The target is a DUF3293 domain-containing protein from Limnohabitans: MNHPTADLVQAFSETHYTVHREPPFTLRIGQPCTELMPLMAQHGSACAAFITAWNPWSQTLSAAENQARQHTLKTQLRQRGLPFVYGLGQHPSNGWPGEASVLVLGLDRQAAMALAKAHEQHAFVWAGGDGVAELVWPEWAKLLRPDGGRFVRQF

The starting binder is a nanobody of 121 residues: EVQLVESGGGVVQPGGSLRLSCAASGFTFSLSFMYWYRQAAGIERELIASISSKGYAKYVDSVKGRFTISRDNSENTMYLQMNSLRAEDTGLYYCAAMRDDESYDEGAVYWGQGTLVTVSS

Co-folded model of the target and the binder:
Amino acid sequence: MNHPTADLVQAFSETHYTVHREPPFTLRIGQPCTELMPLMAQHGSACAAFITAWNPWSQTLSAAENQARQHTLKTQLRQRGLPFVYGLGQHPSNGWPGEASVLVLGLDRQAAMALAKAHEQHAFVWAGGDGVAELVWPEWAKLLRPDGGRFVRQF
Amino acid sequence: EVQLVESGGGVVQPGGSLRLSCAASGFTFSLSFMYWYRQAAGIERELIASISSKGYAKYVDSVKGRFTISRDNSENTMYLQMNSLRAEDTGLYYCAAMRDDESYDEGAVYWGQGTLVTVSS
């Protein structure tokens, strides 16, 4: 499986990536998020990544397995000194269970790709200084045409 | 141990109302995000409403204006007021919780057992 299917890309792009601030806000792929830039600035960060360790390769695991995987991810982030805010990735209608996630402040794109690969994830969400959420596919980053930058970016 | 117990389900006629409750224990309820999901027969579980620890509510389009989520942190209880019920609202209703404080070491979503709502004439 060397590139994402259209169905998989659509499902990830339709997902609501909700950040548990008060009030909560949602990242949508390809859309600017006005709440994200002040949050990044508050932490002195120029980027953010929305990432999970749940359900590697979109294969449903038990609650205990997913908790252990997420614990490992959070431990790695704390060891790097990276702040994070809890979140939930939830597709609105396709029946996929919501996945506990984290919005990580200051995790650059290359580091986020490495972390997502280590946790066996198809994709993660990344935003730079313009606050526009993009879907990044660590295993498929160079498979699509350059004009597909909303979910495929060259690193 | 985390426990979430739903109640208040039952049989109602179309256009009727029900109020569901979710009693929570085993975690700091006032620091949690709370959710209502529903599952109709033969369909996957879907998120229908959420409420932040400070009371900010969000709804899917199919229930906006008909359902109201609320919480009472002094009673560790979340509610779903369901008005103008329709046949398509029939299903098993689950509450769920996610802890959002950094003192808790798990990235977990906790589930109740569900309460059945049947809308039929």

Residues are numbered sequentially along each chain, not by an antibody scheme. All structures and outcomes here are computed predictions, plausible but untested by experiment.

The site spans loops, strands and helices. The binder's first two recognition loops, CDR1 and CDR2, meet a target loop carrying His20, Glu22, Pro23 and Pro24. CDR3 lies across the target's strand residues Tyr86 to Leu88 and reaches its helical residues Gln67 and Lys74, while the framework touches target Gln90 and Gly95. Each step makes several swaps in the baseline, the best design so far.

Step 1. Binder Phe33 rests against target His20 and Pro24, and binder Met98 against target His20, Gly87, Leu88 and Ala100. What does F33T/M98L do?

Result: The variant ranks far lower and has no reliable pose. Losing a ring and branching a flexible chain may spoil the fit around target His20.

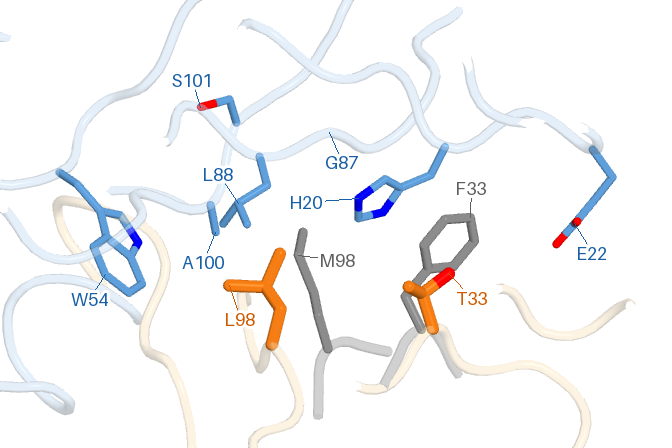
F33T/M98L overlaid on the baseline pose near target His20 and Leu88, with old side chains gray, new ones orange and target residues blue. Each close-up shows one of several predicted models, with close polar atoms joined by dashes; the discussion ignores those that don't recur across predictions.

Step 2. Binder Tyr35 hydrogen-bonds to target His20 and leans on Leu88, while binder Ala108 touches target Gln67. How does Y35S/A108D fare?

Result: It ranks far lower, with no dependable placement. Serine is probably too short to replace tyrosine, and aspartate may bring charge into a close contact.

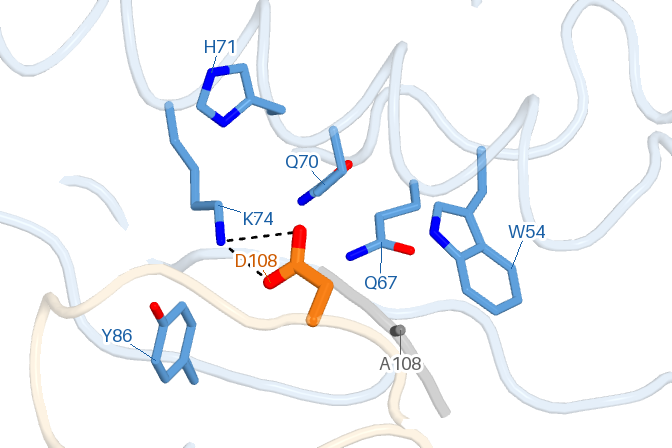
A108D near target Gln67 and Trp54.

Step 3. Binder Ser52 hydrogen-bonds to target Glu22 and touches Pro24, and binder Phe33 and Met98 both meet target His20. What follows from F33T/S52D/M98G?

Result: The ranking is far lower and the pose uncertain. Two large packing groups are gone, and the new aspartate may repel target Glu22.

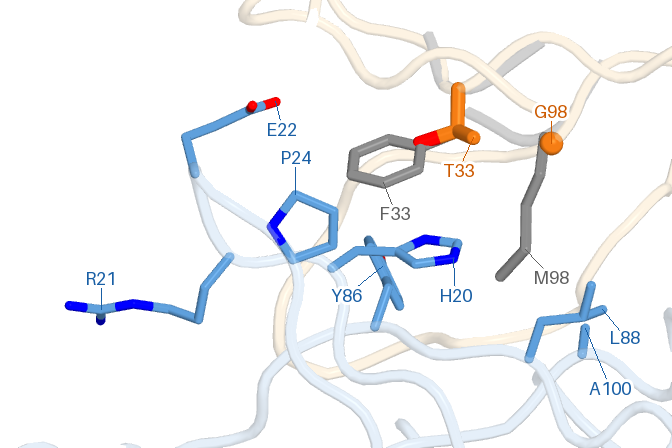
F33T and M98G overlaid on the baseline pose near target His20, Pro24 and Leu88.

Step 4. Binder Asp100 lies against target Tyr86, and binder Tyr104 only grazes target Lys74. Where does D100Q/Y104D land?

Result: It ranks far higher and becomes the baseline. Binder Gln100 keeps the contact with target Tyr86 and adds packing and a hydrogen bond with His20. Binder Asp104 just brushes target His71 and Lys74. The longer, neutral glutamine may suit the two rings, and an acid may suit the nearby lysine, but their contributions cannot be separated.

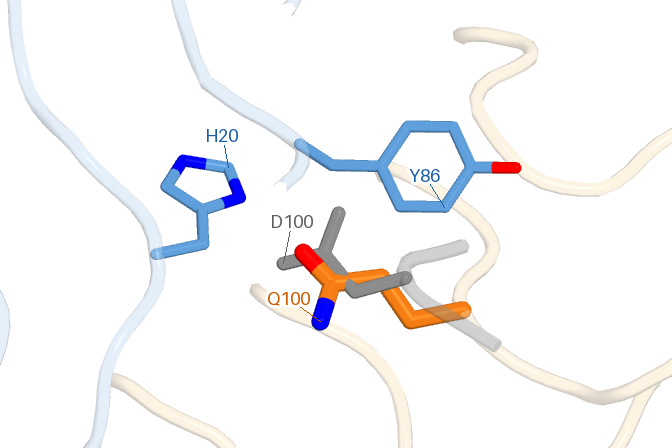
D100Q with target His20 and Tyr86.

Step 5. Binder Ser53 makes side-chain and backbone hydrogen bonds with target Glu22, and binder Gln100 spans target His20 and Tyr86. Binder Glu106 has a backbone hydrogen bond with target Lys74, and both touches and hydrogen-bonds to Tyr86. What comes of S53R/Q100L/E106G?

Result: This design ranks far higher, and all three swaps join the baseline. Binder Arg53 and Gly106 keep the backbone bonds, Arg53 lies against target Glu22, and binder Leu100 meets both rings without a hydrogen bond. Binder Asp101 gains a backbone bond with target Tyr86, and binder Glu102 gains a backbone bond and a salt bridge with target Arg78, though binder Phe33 loses a contact with target Glu22. Glycine may let CDR3 settle closer, and arginine may complement the acidic target loop.

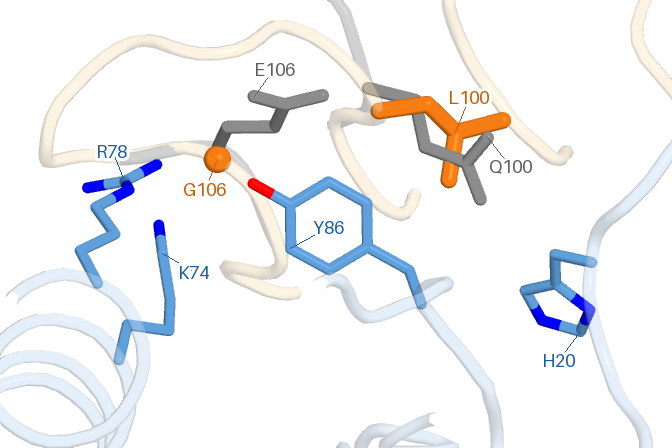
Q100L and E106G among target His20, Lys74, Arg78 and Tyr86.

Step 6. Binder Phe33 covers target His20 and Pro24, and binder Lys54 touches target Glu22. Binder Asp104 now has backbone bonds with target His71 and Lys74. How does F33S/K54Y/D104Q compare?

Result: It ranks far lower, without a trustworthy pose. Losing the ring at binder position 33 is one plausible cause.

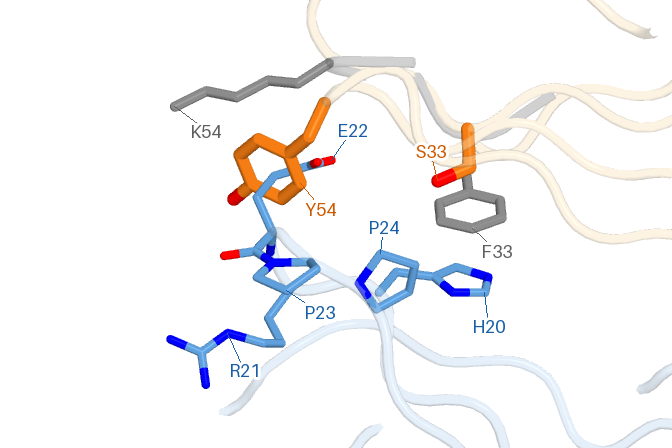
F33S and K54Y overlaid on the baseline pose near target His20, Glu22 and Pro24.

Step 7. Binder Tyr35 hydrogen-bonds to target His20, and binder Lys54 rests on target Glu22. What happens with Y35F/K54F?

Result: The pair ranks far lower. Binder Phe35 still meets target Leu88, but the bond to His20 is gone, as is binder Leu100's contact with that histidine. Binder Phe54 still touches target Glu22 and adds a backbone bond, so the missing tyrosine hydroxyl is the likelier cause.

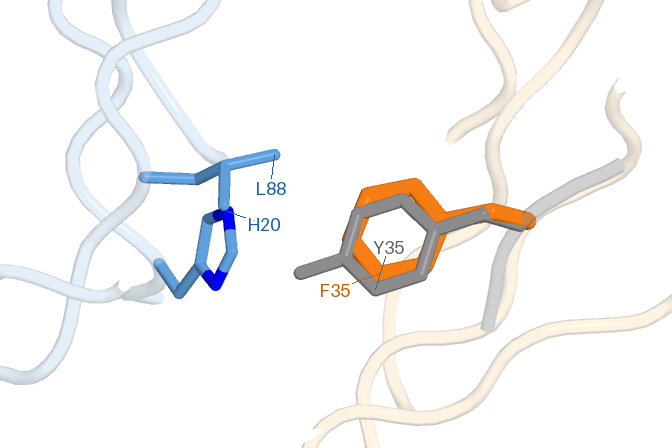
Y35F with target His20 and Leu88.

Step 8. Binder Tyr35 engages target His20 and Leu88, while binder Arg53 and Asp101 have backbone bonds with target Glu22 and Tyr86, respectively. What does Y35M/R53K/D101G bring?

Result: It ranks far lower. Both backbone bonds survive, but binder Met35 loses target His20 and hardly reaches Leu88. Binder Glu102 and Ser103 also lose backbone bonds with target Arg78 and Lys74. Removing the tyrosine probably hurts, and the added glycine may loosen CDR3.

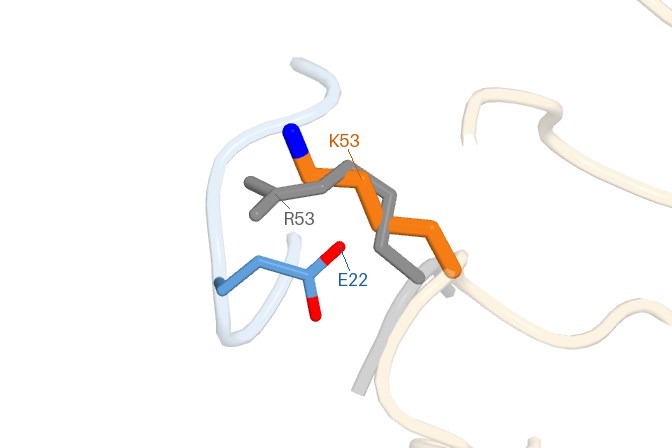
R53K beside target Glu22.

Step 9. Binder Glu102 pairs with target Arg78, and binder Gly107 skims target Tyr86 and Ala100. How does E102R/G107I do?

Result: The variant ranks far lower, and no convincing complex emerges. Arginine would face a like charge, while isoleucine may crowd the loop.

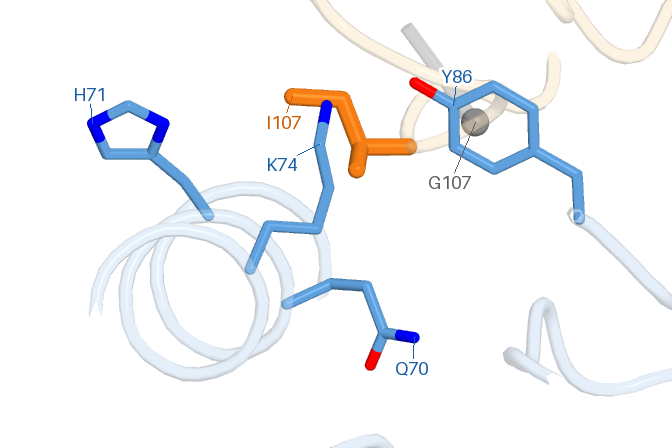
G107I overlaid on the baseline pose near target Lys74 and Tyr86.

Step 10. Binder Tyr35 and Ser52 hydrogen-bond to target His20 and Glu22, respectively, and binder Asp104 meets target His71 and Lys74. What about Y35F/S52Y/D104Q?

Result: It ranks far lower, with its placement unresolved. Binder position 35 again lacks its hydroxyl, and tyrosine may be too bulky at 52.

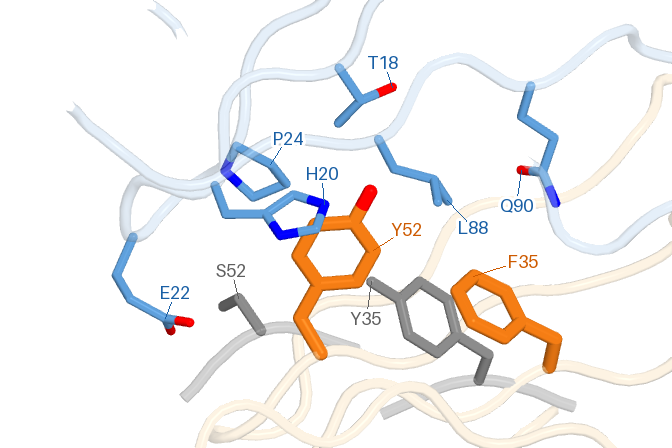
Y35F and S52Y near target His20, Glu22 and Pro24.

Step 11. Binder Leu100 sits against target His20 and Tyr86, and binder Asp101 has a backbone bond with that tyrosine. What is the effect of L100K/D101R?

Result: The design ranks far lower and lacks a reliable pose. Added positive charge may be unwelcome in a loop that runs past target Lys74 and Arg78.

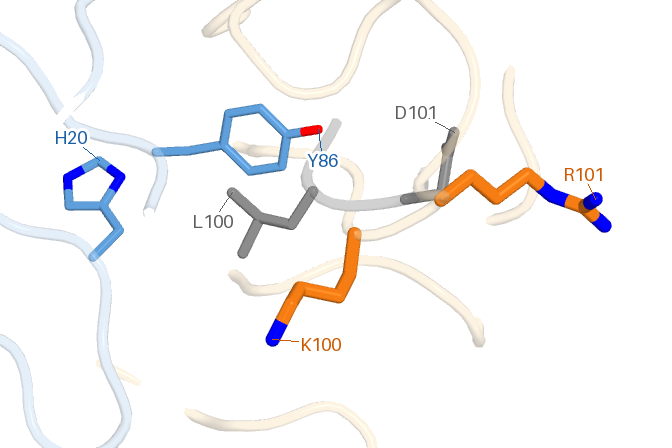
L100K/D101R with target His20 and Tyr86.

Step 12. Binder Phe33 and Ser52 both touch target Pro24, and binder Gly106 has a backbone bond with target Lys74. Where does F33T/S52K/G106F rank?

Result: Far lower, with no clear docking position. One ring disappears and two small residues become large, and any of these could disturb the fit.

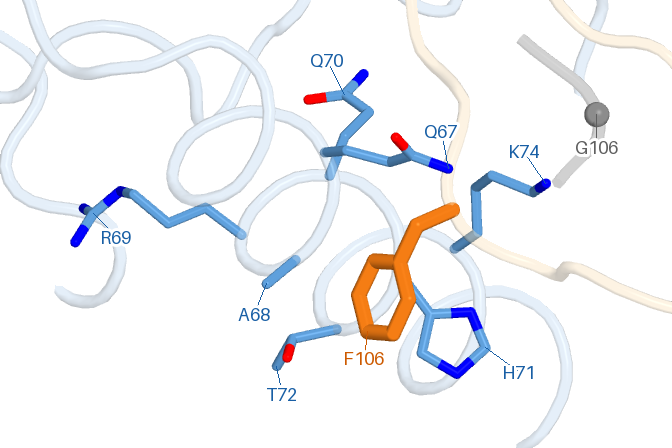
G106F overlaid on the baseline pose near target Gln67, His71 and Lys74.

Step 13. Binder Glu102 forms the salt bridge with target Arg78, and binder Gly106 bonds with target Lys74. What does E102D/G106E change?

Result: It ranks lower. Binder Asp102 makes no lasting contact, while Glu106 keeps the backbone bond and touches target Tyr86. Binder Leu100 loses target His20, and binder Asp101 and Ser103 lose their backbone bonds. Aspartate keeps the charge but may lack the reach, and replacing glycine may also shift the loop.

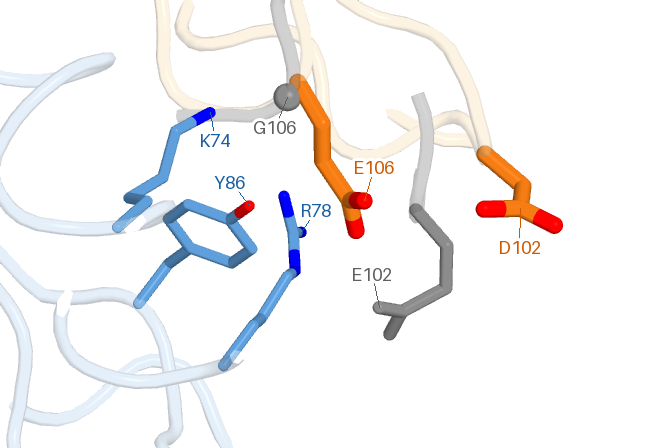
E102D/G106E with target Lys74, Arg78 and Tyr86.

Step 14. Binder Arg53 and Gly106 have backbone bonds with target Glu22 and Lys74, respectively. How does R53E/G106D turn out?

Result: The ranking is far lower, and the pose is in doubt. Glutamate probably repels target Glu22, and aspartate may restrict a bend that glycine allows.

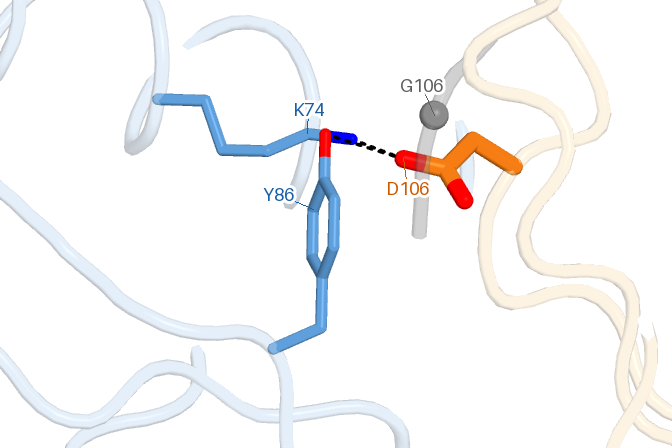
G106D near target Lys74 and Tyr86.

Step 15. Binder Arg99 grazes target Tyr86, binder Leu100 meets target His20 and Tyr86, and binder Val109 rests on target Trp54. What follows from R99N/L100Q/V109L?

Result: It ranks about level, and the baseline stays. Binder Asn99 and Leu109 keep the old contacts, Gln100 regains its hydrogen bond with target His20, and binder Phe33 touches target Glu22 again. Glutamine and leucine both seem to serve at 100, suggesting that Q100L is not the main source of the gain in step 5.

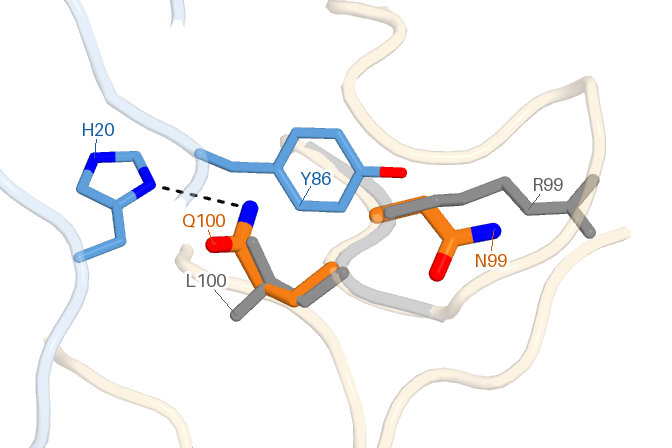
R99N and L100Q with target His20 and Tyr86.

Step 16. Binder Phe33 lies on target His20 and Pro24, and binder Lys54 on target Glu22. How does F33Y/K54L fare?

Result: The ranking is essentially unchanged, and the swaps are not kept. Both new residues preserve the contacts, suggesting that either ring works at binder position 33 and that 54 can do without a charge.

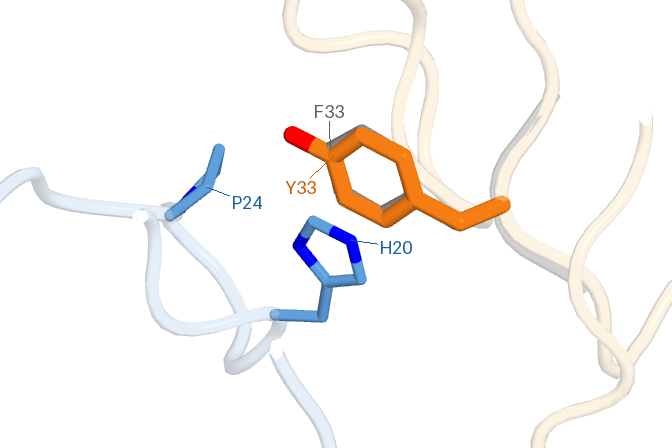
F33Y with target His20 and Pro24.

Step 17. Binder Tyr35 bonds to target His20. Binder Ala108 touches target Gln67, which binder Tyr110 only brushes. What happens with Y35R/A108N/Y110K?

Result: It ranks far lower and cannot be placed reliably. Arginine probably cannot reproduce tyrosine's ring and hydroxyl geometry, though the other swaps may contribute.

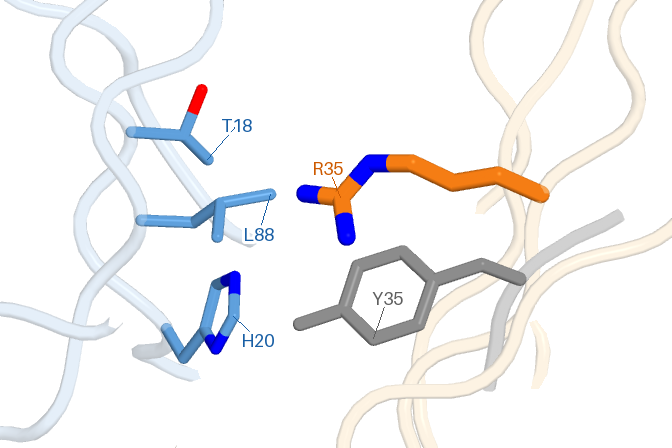
Y35R near target Thr18, His20 and Leu88.

Step 18. Binder Phe33 and Leu100 both contact target His20, and binder Tyr56 lies against target Pro23 and Pro24. What does F33R/Y56W/L100N do?

Result: The variant ranks far lower, with no credible pose. Arginine and the short asparagine may pack poorly around the histidine, and tryptophan may crowd the prolines.

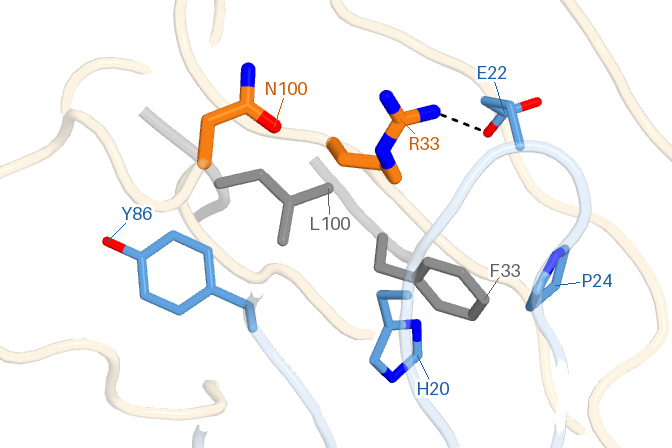
F33R and L100N near target His20, Pro24 and Tyr86.

The best design overall comes from step 5. It carries S53R/D100L/Y104D/E106G and ranks far higher than the start.

Its sequence is: EVQLVESGGGVVQPGGSLRLSCAASGFTFSLSFMYWYRQAAGIERELIASISRKGYAKYVDSVKGRFTISRDNSENTMYLQMNSLRAEDTGLYYCAAMRLDESDDGGAVYWGQGTLVTVSS

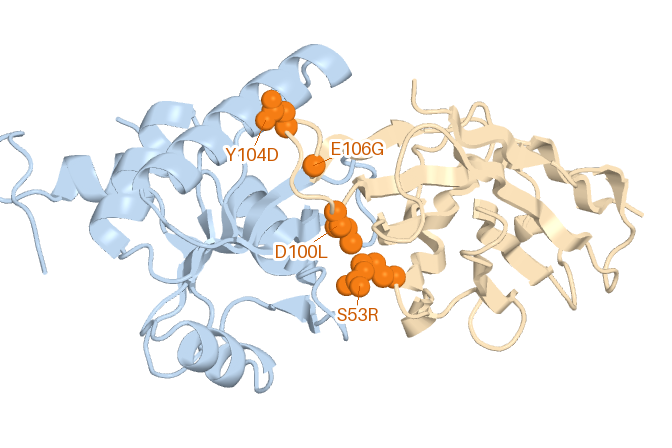
The final complex, with the target pale blue, the binder pale orange and side chains that differ from the start as orange spheres.

The predictions favor a binder that surrounds target His20 with an aromatic ring at position 33, tyrosine at 35, methionine at 98, and leucine or glutamine at 100. Beside target Glu22 and the prolines, they favor the binder's small Ser52, with Arg53 and Tyr56. Along the target helix, they favor an acidic CDR3, with binder Glu102 reaching target Arg78, and binder Ser103, Asp104 and a flexible Gly106 making backbone bonds with target Lys74.

Because the swaps come in groups, each single-position preference is an inference. On that basis, the predictions favor keeping the binder's ring at 33 and tyrosine at 35, and avoiding bulk at 52, 106 or 107, acids facing target Glu22, a shorter acid at binder position 102, and positive charge from 100 to 102.